Scientist: How does an antibody grip a surface where hydrophobic side chains lie among charges of both signs? Our target is a DUF1653 domain-containing protein from Bacillaceae.

Target: MDNKKVKIYRYYKGGIYLVTGKGKQTGTNEEMVIYEDAKGNTWIEPQSTFMADIEVCGVKVPRFEHLGNFYKSN

Starting Fv: VH: QVQLVQSGAEVKKPGASVKVSCKAFGYTFDGDIIHWVRQAPGQGLEWVGWIEFRHGIINYAQKFQGRVTMTRDTSISTAYMELSRLRSDDTAVYYCARSPDDGSKSLALDYWGQGTMVTVSS VL: DIQMTQSPSSVSASVGDRVTIACRASQSIRSYLNWYQQRPGKAPQLLIYAASKLQSGVPSRFSGSGSGTDFTLTINSLQPEDFATYYCQQDYRLPLTFGGGTKLEIK

Structure prediction before any mutation:
Amino acid sequence: MDNKKVKIYRYYKGGIYLVTGKGKQTGTNEEMVIYEDAKGNTWIEPQSTFMADIEVCGVKVPRFEHLGNFYKSN
Amino acid sequence: QVQLVQSGAEVKKPGASVKVSCKAFGYTFDGDIIHWVRQAPGQGLEWVGWIEFRHGIINYAQKFQGRVTMTRDTSISTAYMELSRLRSDDTAVYYCARSPDDGSKSLALDYWGQGTMVTVSS
Amino acid sequence: DIQMTQSPSSVSASVGDRVTIACRASQSIRSYLNWYQQRPGKAPQLLIYAASKLQSGVPSRFSGSGSGTDFTLTINSLQPEDFATYYCQQDYRLPLTFGGGTKLEIK
């Protein structure tokens, strides 16, 4: 049963993003997250930044909040 | 003007299946999330599940797992919900509704279809 | 699953009155709370999202407040078209869940 799991996150401003991959940046060896926005654009950023908390109205919330793992129906 | 138009009312016998469509007018679905919400006569709203339109990523409420299938046809901006092994307590109005693809309102349902009455009776 | 409890289940009021409707979540949903209006025989319509933000085209007599577990919808100076059923809904976690509804009736 191949799990084509897609990790789905909500950005703290409300957008839904799909994590499609991980990798290491050549040279620095920094862990990177590869993700897609609702318009189909691909983004790459450090895992440390992706997983960070931010402060909103005095409260720490995750910058990207994990909503769950979902499956592609196709 | 954005409009979601659903297929017409259906009368079914127990054990049958129904497939309801939801077509966008005034724009084209893309990364939108299309939700299905039902309302039994005189009752409140119940979330059935969603389909993310571009990738076909689905999530169903556990109550419907195994009986519901949500699909889409990207060429005609249409989402579908199929409910199988119908029983009398599936009688409800079934709505499609969208969450916008710009993320501005999280998962709020800002446009709704007109609803499709599905009646299940012997 | 996050349970949403609305109170009251119904309320009678007159045109011009101020009405408040409460919604309580079984756990913190921060500000991920939406309000919908449903007129008889019609689909629901979004009124308020993110607890307090007014949807485009919704009159300013509607307002929302609260965070965490306790939320309120307020309608100032009721109009004849406001007699409907109101639903809260959380969008913090899946499955999305609705309150049981509050029917607002003319006195």
């Amino acid at each position: 049963m191949d799990n084509k799991k897609v990790k789905i996150y909500r950005y703290y401003k409300g957008g839904i993003y799909l994590v499609t991959g991980k990798g290491k940046q050549t040279g620095t060896n920094e862990e990177m997250v590869i993700y897609e926005d609702a318009k189909g654009n691909t983004w790459i950023e450090p895992q440390s930044t992706f997983m960070a908390d931010i402060e909103v109205c005095g409260v720490k919330v995750p910058r990207f909040e994990h909503l769950g793992n979902f499956y592609k129906s196709n | 003007q954005v409009q979601l138009v659903q297929s017409g009312a259906e009368v079914k016998k127990p054990g049958a299946s129904v497939k309801v469509s939801c077509k966008a007018f005034g724009y084209t679905f893309d990364g939108d999330i299309i939700h299905w919400v039902r309302q039994a006569p005189g009752q409140g709203l119940e979330w059935v599940g969603w389909i993310e339109f571009r990738h076909g990523i689905i999530n169903y409420a556990q109550k419907f797992q195994g009986r519901v299938t949500m699909t889409r046809d990207t060429s005609i901006s249409t989402a579908y919900m199929e409910l199988s092994r119908l029983r009398s307590d599936d009688t409800a109005v079934y709505y499609c509704a969208r969450s916008p693809d710009d993320g501005s309102k999280s998962l709020a349902l800002d446009y709704w279809g007109q609803g499709t009455m599905v009646t299940v009776s012997s | 699953d996050i349970q949403m409890t609305q109170s009251p289940s119904s309320v009678s009021a007159s045109v011009g009155d101020r009405v408040t409707i409460a919604c309580r979540a079984s756990q913190s949903i921060r500000s991920y709370l939406n309000w919908y209006q449903q007129r008889p025989g019609k689909a629901p319509q979004l009124l308020i999202y993110a607890a307090s933000k007014l949807q485009s085209g919704v009159p300013s007599r509607f307002s929302g407040s609260g965070s965490g577990t306790d939320f309120t919808l307020t309608i100032n100076s009721l109009q004849p078209e406001d007699f409907a059923t109101y639903y809260c809904q959380q969008d913090y976690r899946l499955p999305l869940t609705f309150g049981g509804g509050t029917k607002l009736e003319i006195k």

Colleague: Structures and binding effects alike are computed here, not measured. HC and LC mark the antibody's heavy and light chains, each numbered sequentially.

Scientist: Take HC Arg54Asp with LC Tyr32Glu. The CDR-H2 arginine hydrogen-bonds to target Ala38's backbone and lies against Lys39; the CDR-L1 tyrosine rests on target Arg10.

Colleague: The calculation strongly disfavors this variant against the start, our baseline. No reliable pose emerges. Shorter acidic side chains may sacrifice packing, though neither replacement is isolated.

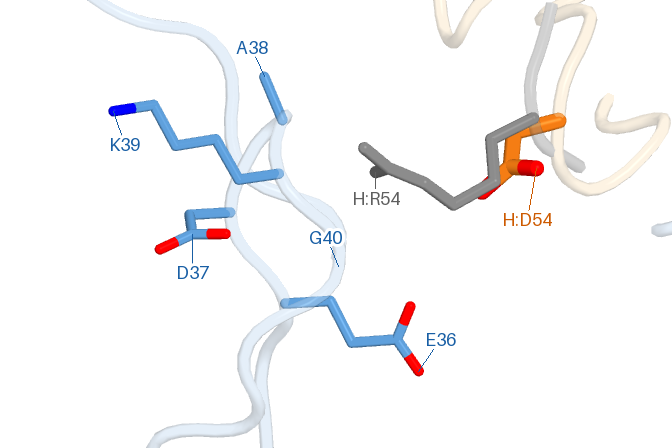
HC Arg54Asp, old side chain gray and new orange, with target Glu36 through Gly40 in blue. In every panel, a dashed line is a polar contact in that particular model; some don't hold up in repeat predictions, and the text doesn't count them.

Scientist: What about LC Asp91Trp and Tyr92Arg in CDR-L3? Both original backbones hydrogen-bond to target Arg10, and the tyrosine also bonds to Glu65.

Colleague: The score is essentially unchanged, so the baseline stays. Both backbone bonds persist, tryptophan meets target Arg10, and arginine pairs with Glu65. Repulsion from Arg10 may offset those gains.

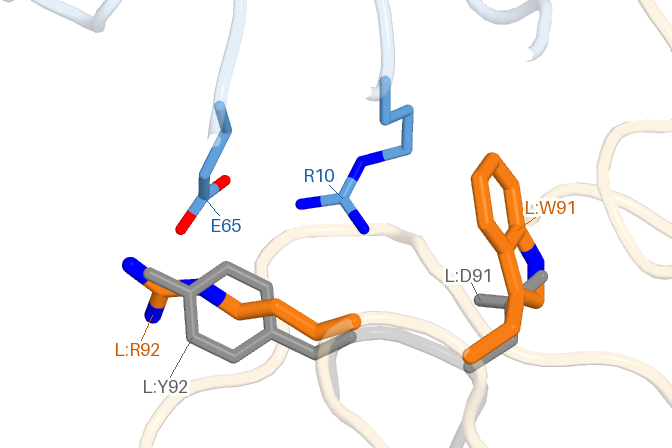
LC Asp91Trp and Tyr92Arg with target Arg10 and Glu65.

Scientist: And LC Arg93Tyr, where arginine forms a salt bridge with target Glu65?

Colleague: It is inferior by the score, with no dependable placement. Losing the charge pair is the likely cost.

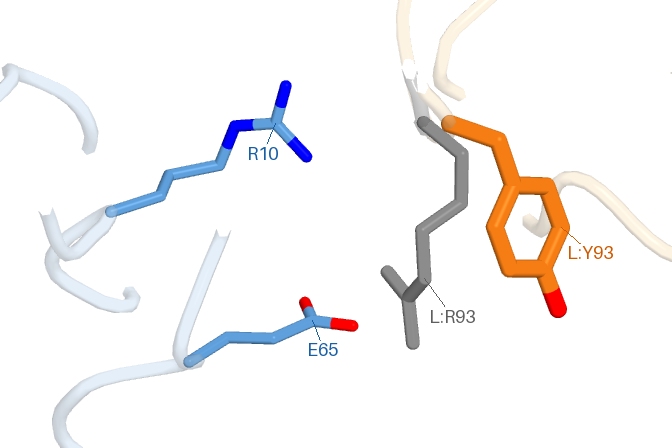
LC Arg93Tyr with target Arg10 and Glu65.

Scientist: In CDR-L1, LC Arg30 pairs with target Glu65, touches Val61 and sits near positive Arg10. How does Arg30His fare?

Colleague: The calculation disfavors it and leaves the pose uncertain. Histidine is shorter and mostly neutral, so reaching Glu65 probably matters more than easing repulsion.

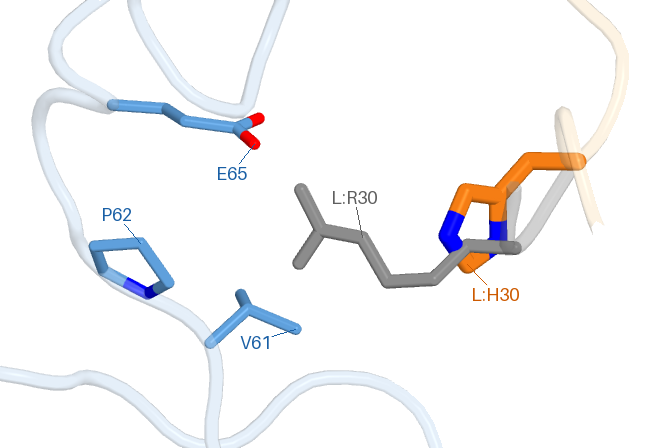
LC Arg30His with target Val61, Pro62 and Glu65.

Scientist: What of HC Gly56Leu? This CDR-H2 glycine bonds backbone to backbone with target Ser73.

Colleague: Leucine scores as inferior, and no trustworthy complex results. The loop may need glycine's small size or backbone freedom.

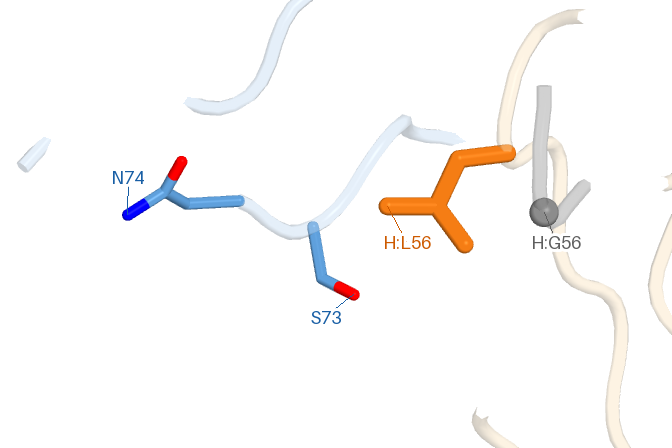
HC Gly56Leu with target Ser73 and Asn74.

Scientist: Consider HC Ile33Thr with Arg54Ser. The CDR-H1 isoleucine grazes target Ile16, while the arginine contacts Ala38 and Lys39.

Colleague: That pair is disfavored, its geometry unresolved. Serine may lack arginine's reach, but threonine could also contribute.

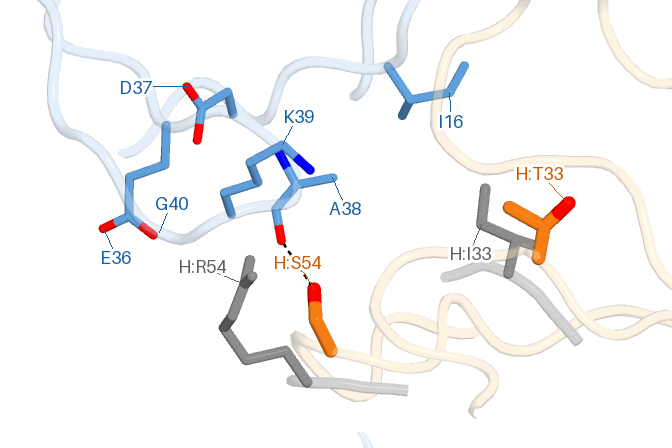
HC Ile33Thr and Arg54Ser with target Ile16, Ala38 and Lys39.

Scientist: How about LC Asp91Ser with Tyr92Phe? Again, both original backbones bond to target Arg10, and the tyrosine to Glu65.

Colleague: This variant is favored by the calculation and becomes the baseline. The backbone bonds remain, while the Glu65 bond goes. Contacts alone don't explain the gain; perhaps less polar side chains shed water more easily.

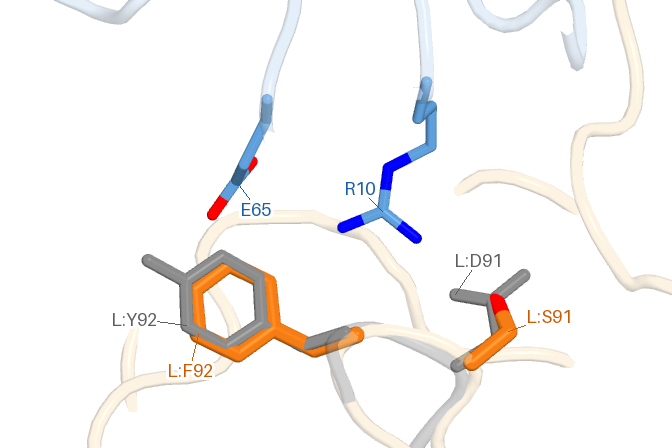
LC Asp91Ser and Tyr92Phe with target Arg10 and Glu65.

Scientist: And HC Gly31Ile with Leu107Met? The CDR-H1 glycine skims target Ala38, and the CDR-H3 leucine sits against target Ile16.

Colleague: By the score, it is inferior to the new baseline. Isoleucine reaches target Ala38 and Lys39, and methionine retains Ile16, so the contacts leave the decline unexplained.

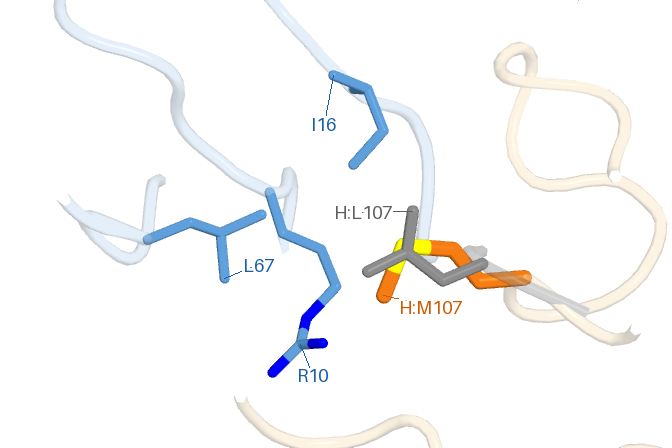
HC Leu107Met with target Arg10, Ile16 and Leu67.

Scientist: What happens with HC Gly56Ser and LC Tyr32Lys? The glycine bonds to target Ser73; the tyrosine both covers and hydrogen-bonds to target Arg10.

Colleague: Together they are heavily disfavored, yielding no credible pose. Lysine may repel Arg10, and serine may restrict the loop, but their shares are unknown.

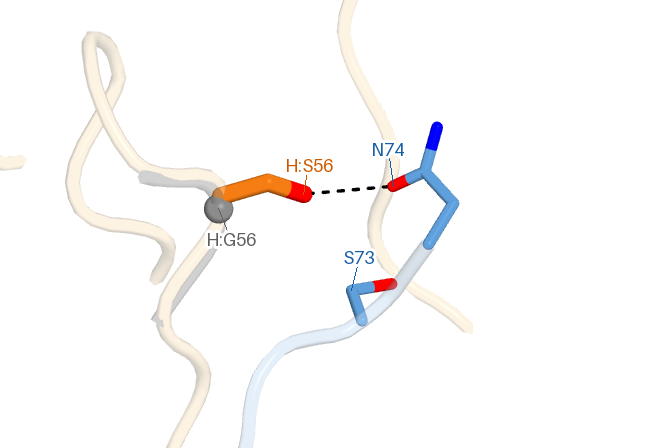
HC Gly56Ser with target Ser73 and Asn74.

Scientist: In CDR-H3, HC Ser106 nestles against target Gly14. What does Ser106Arg do?

Colleague: It gives an inferior score and an unsettled arrangement. Arginine is plausibly too bulky so near the target's backbone.

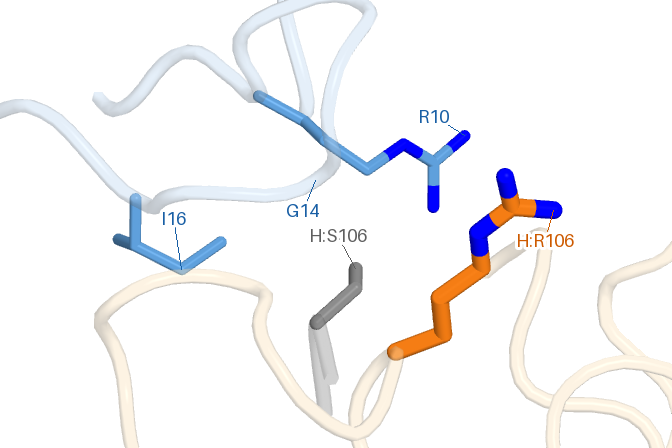
HC Ser106Arg with target Arg10, Gly14 and Ile16.

Scientist: And next door, HC Leu107Tyr, at the contact with target Ile16?

Colleague: The calculation disfavors tyrosine and cannot place the antibody reliably. A rigid ring with a hydroxyl may fit less well than leucine.

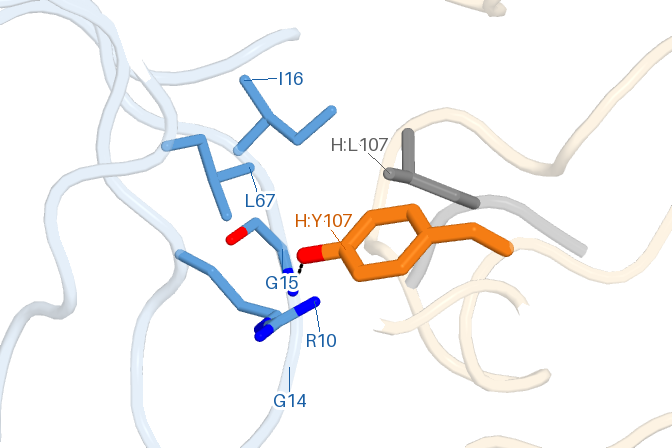
HC Leu107Tyr with target Arg10, Ile16 and Leu67.

Scientist: Take HC Asp101Gly with Gly103Ser, also in CDR-H3. The aspartate brushes target Ala38 and Lys39; the glycine shares a backbone hydrogen bond with target Gly15.

Colleague: The pair is superior by the score and joins the baseline. HC Gly101 gains a backbone bond with target Ile16, and HC Ser103 keeps the Gly15 bond, although some packing is lost, including HC Leu107's against Ile16. Glycine may let the loop approach the target strand, but neither replacement earns separate credit.

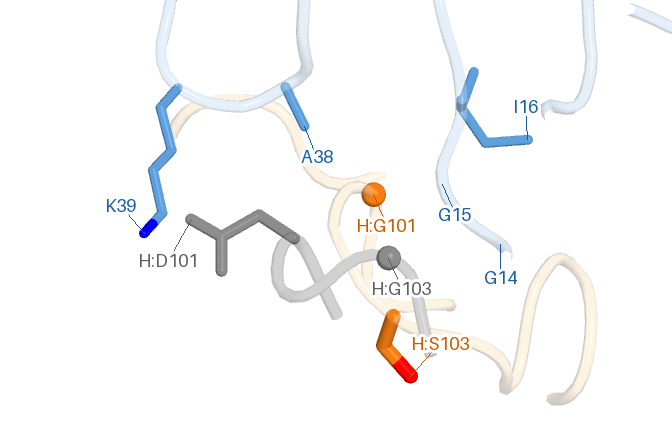
HC Asp101Gly and Gly103Ser with target Gly15, Ile16, Ala38 and Lys39.

Scientist: What about HC Gly31Trp with Gly56Gln? The first glycine hardly reaches target Ala38, and the second bonds to Ser73's backbone.

Colleague: This combination is disfavored. Tryptophan spreads over target Ala38 through Gly40, and glutamine adds a Ser73 hydrogen bond while keeping the backbone one. However, HC Arg54 loses its Ala38 bond, and HC Ile33 and Ile58 lose packing. The added bulk may displace neighbors.

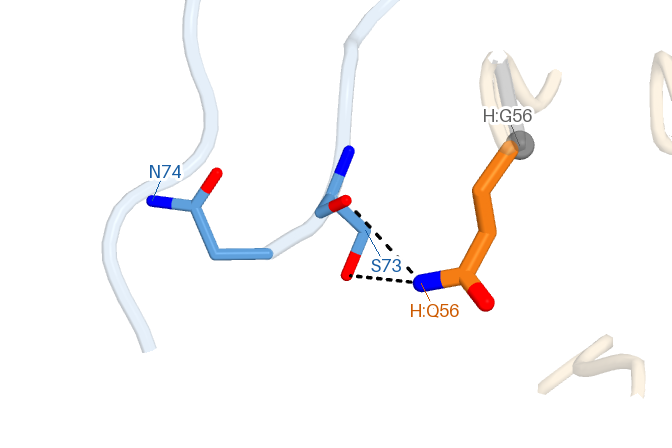
HC Gly56Gln with target Ser73 and Asn74.

Scientist: Suppose HC Leu107Tyr accompanies LC Phe92Arg. The leucine now only grazes target Arg10, Ile16 and Leu67; the phenylalanine's backbone bonds to Arg10.

Colleague: That variant scores as far inferior. Tyrosine presses against target Ile16 and Leu67, while arginine keeps the backbone bond and pairs with Glu65. These attractive contacts don't account for the drop.

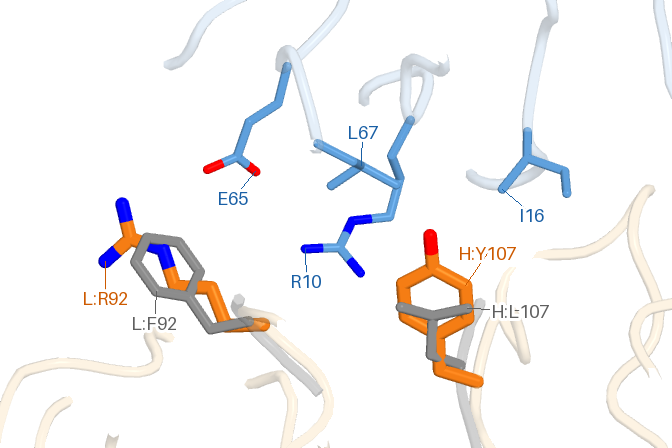
HC Leu107Tyr and LC Phe92Arg with target Arg10, Ile16, Glu65 and Leu67.

Scientist: And HC Glu52Ile, where the CDR-H2 glutamate lightly touches target Leu18?

Colleague: The calculation favors it, and it is carried forward. Isoleucine only brushes target Ile8 and Ile16. HC Arg54 switches its hydrogen bond to target Lys39's backbone, and HC His55 gains contact with Ala38. Removing a charge beside hydrophobic residues probably helps.

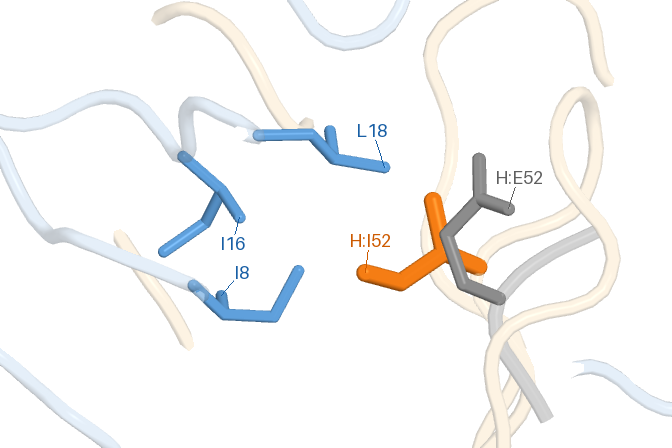
HC Glu52Ile with target Ile8, Ile16 and Leu18.

Scientist: Which design ranks highest overall?

Colleague: The one combining HC Glu52Ile, Asp101Gly and Gly103Ser with LC Asp91Ser and Tyr92Phe. It is far superior to the start by the score, with a confidently predicted interface.

Its sequence: VH: QVQLVQSGAEVKKPGASVKVSCKAFGYTFDGDIIHWVRQAPGQGLEWVGWIIFRHGIINYAQKFQGRVTMTRDTSISTAYMELSRLRSDDTAVYYCARSPGDSSKSLALDYWGQGTMVTVSS VL: DIQMTQSPSSVSASVGDRVTIACRASQSIRSYLNWYQQRPGKAPQLLIYAASKLQSGVPSRFSGSGSGTDFTLTINSLQPEDFATYYCQQSFRLPLTFGGGTKLEIK

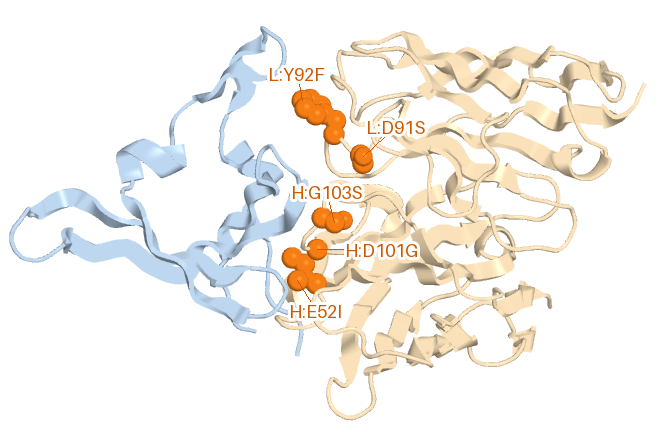
The final complex, target pale blue and binder pale orange, with side chains differing from the start as orange spheres.

Scientist: So what does this target want from a binder?

Colleague: The predictions favor arginines at LC 30 and 93 for target Glu65, with LC Tyr32 and the backbones of LC Ser91 and Phe92 holding target Arg10. HC Trp50, HC Ile57 and LC Leu94 supply hydrophobic cover for target Phe70, while HC Arg54 and His55 hydrogen-bond to target Lys39 and Glu36.

They also favor aliphatic side chains at HC 52 and 107 near target Ile16, and small residues at HC 56, 101, 103 and 106 against the target's backbone. They argue against removing those LC arginines, crowding HC 56 or 106, or putting tyrosine at HC 107. Extra contacts alone do not ensure stronger predicted binding.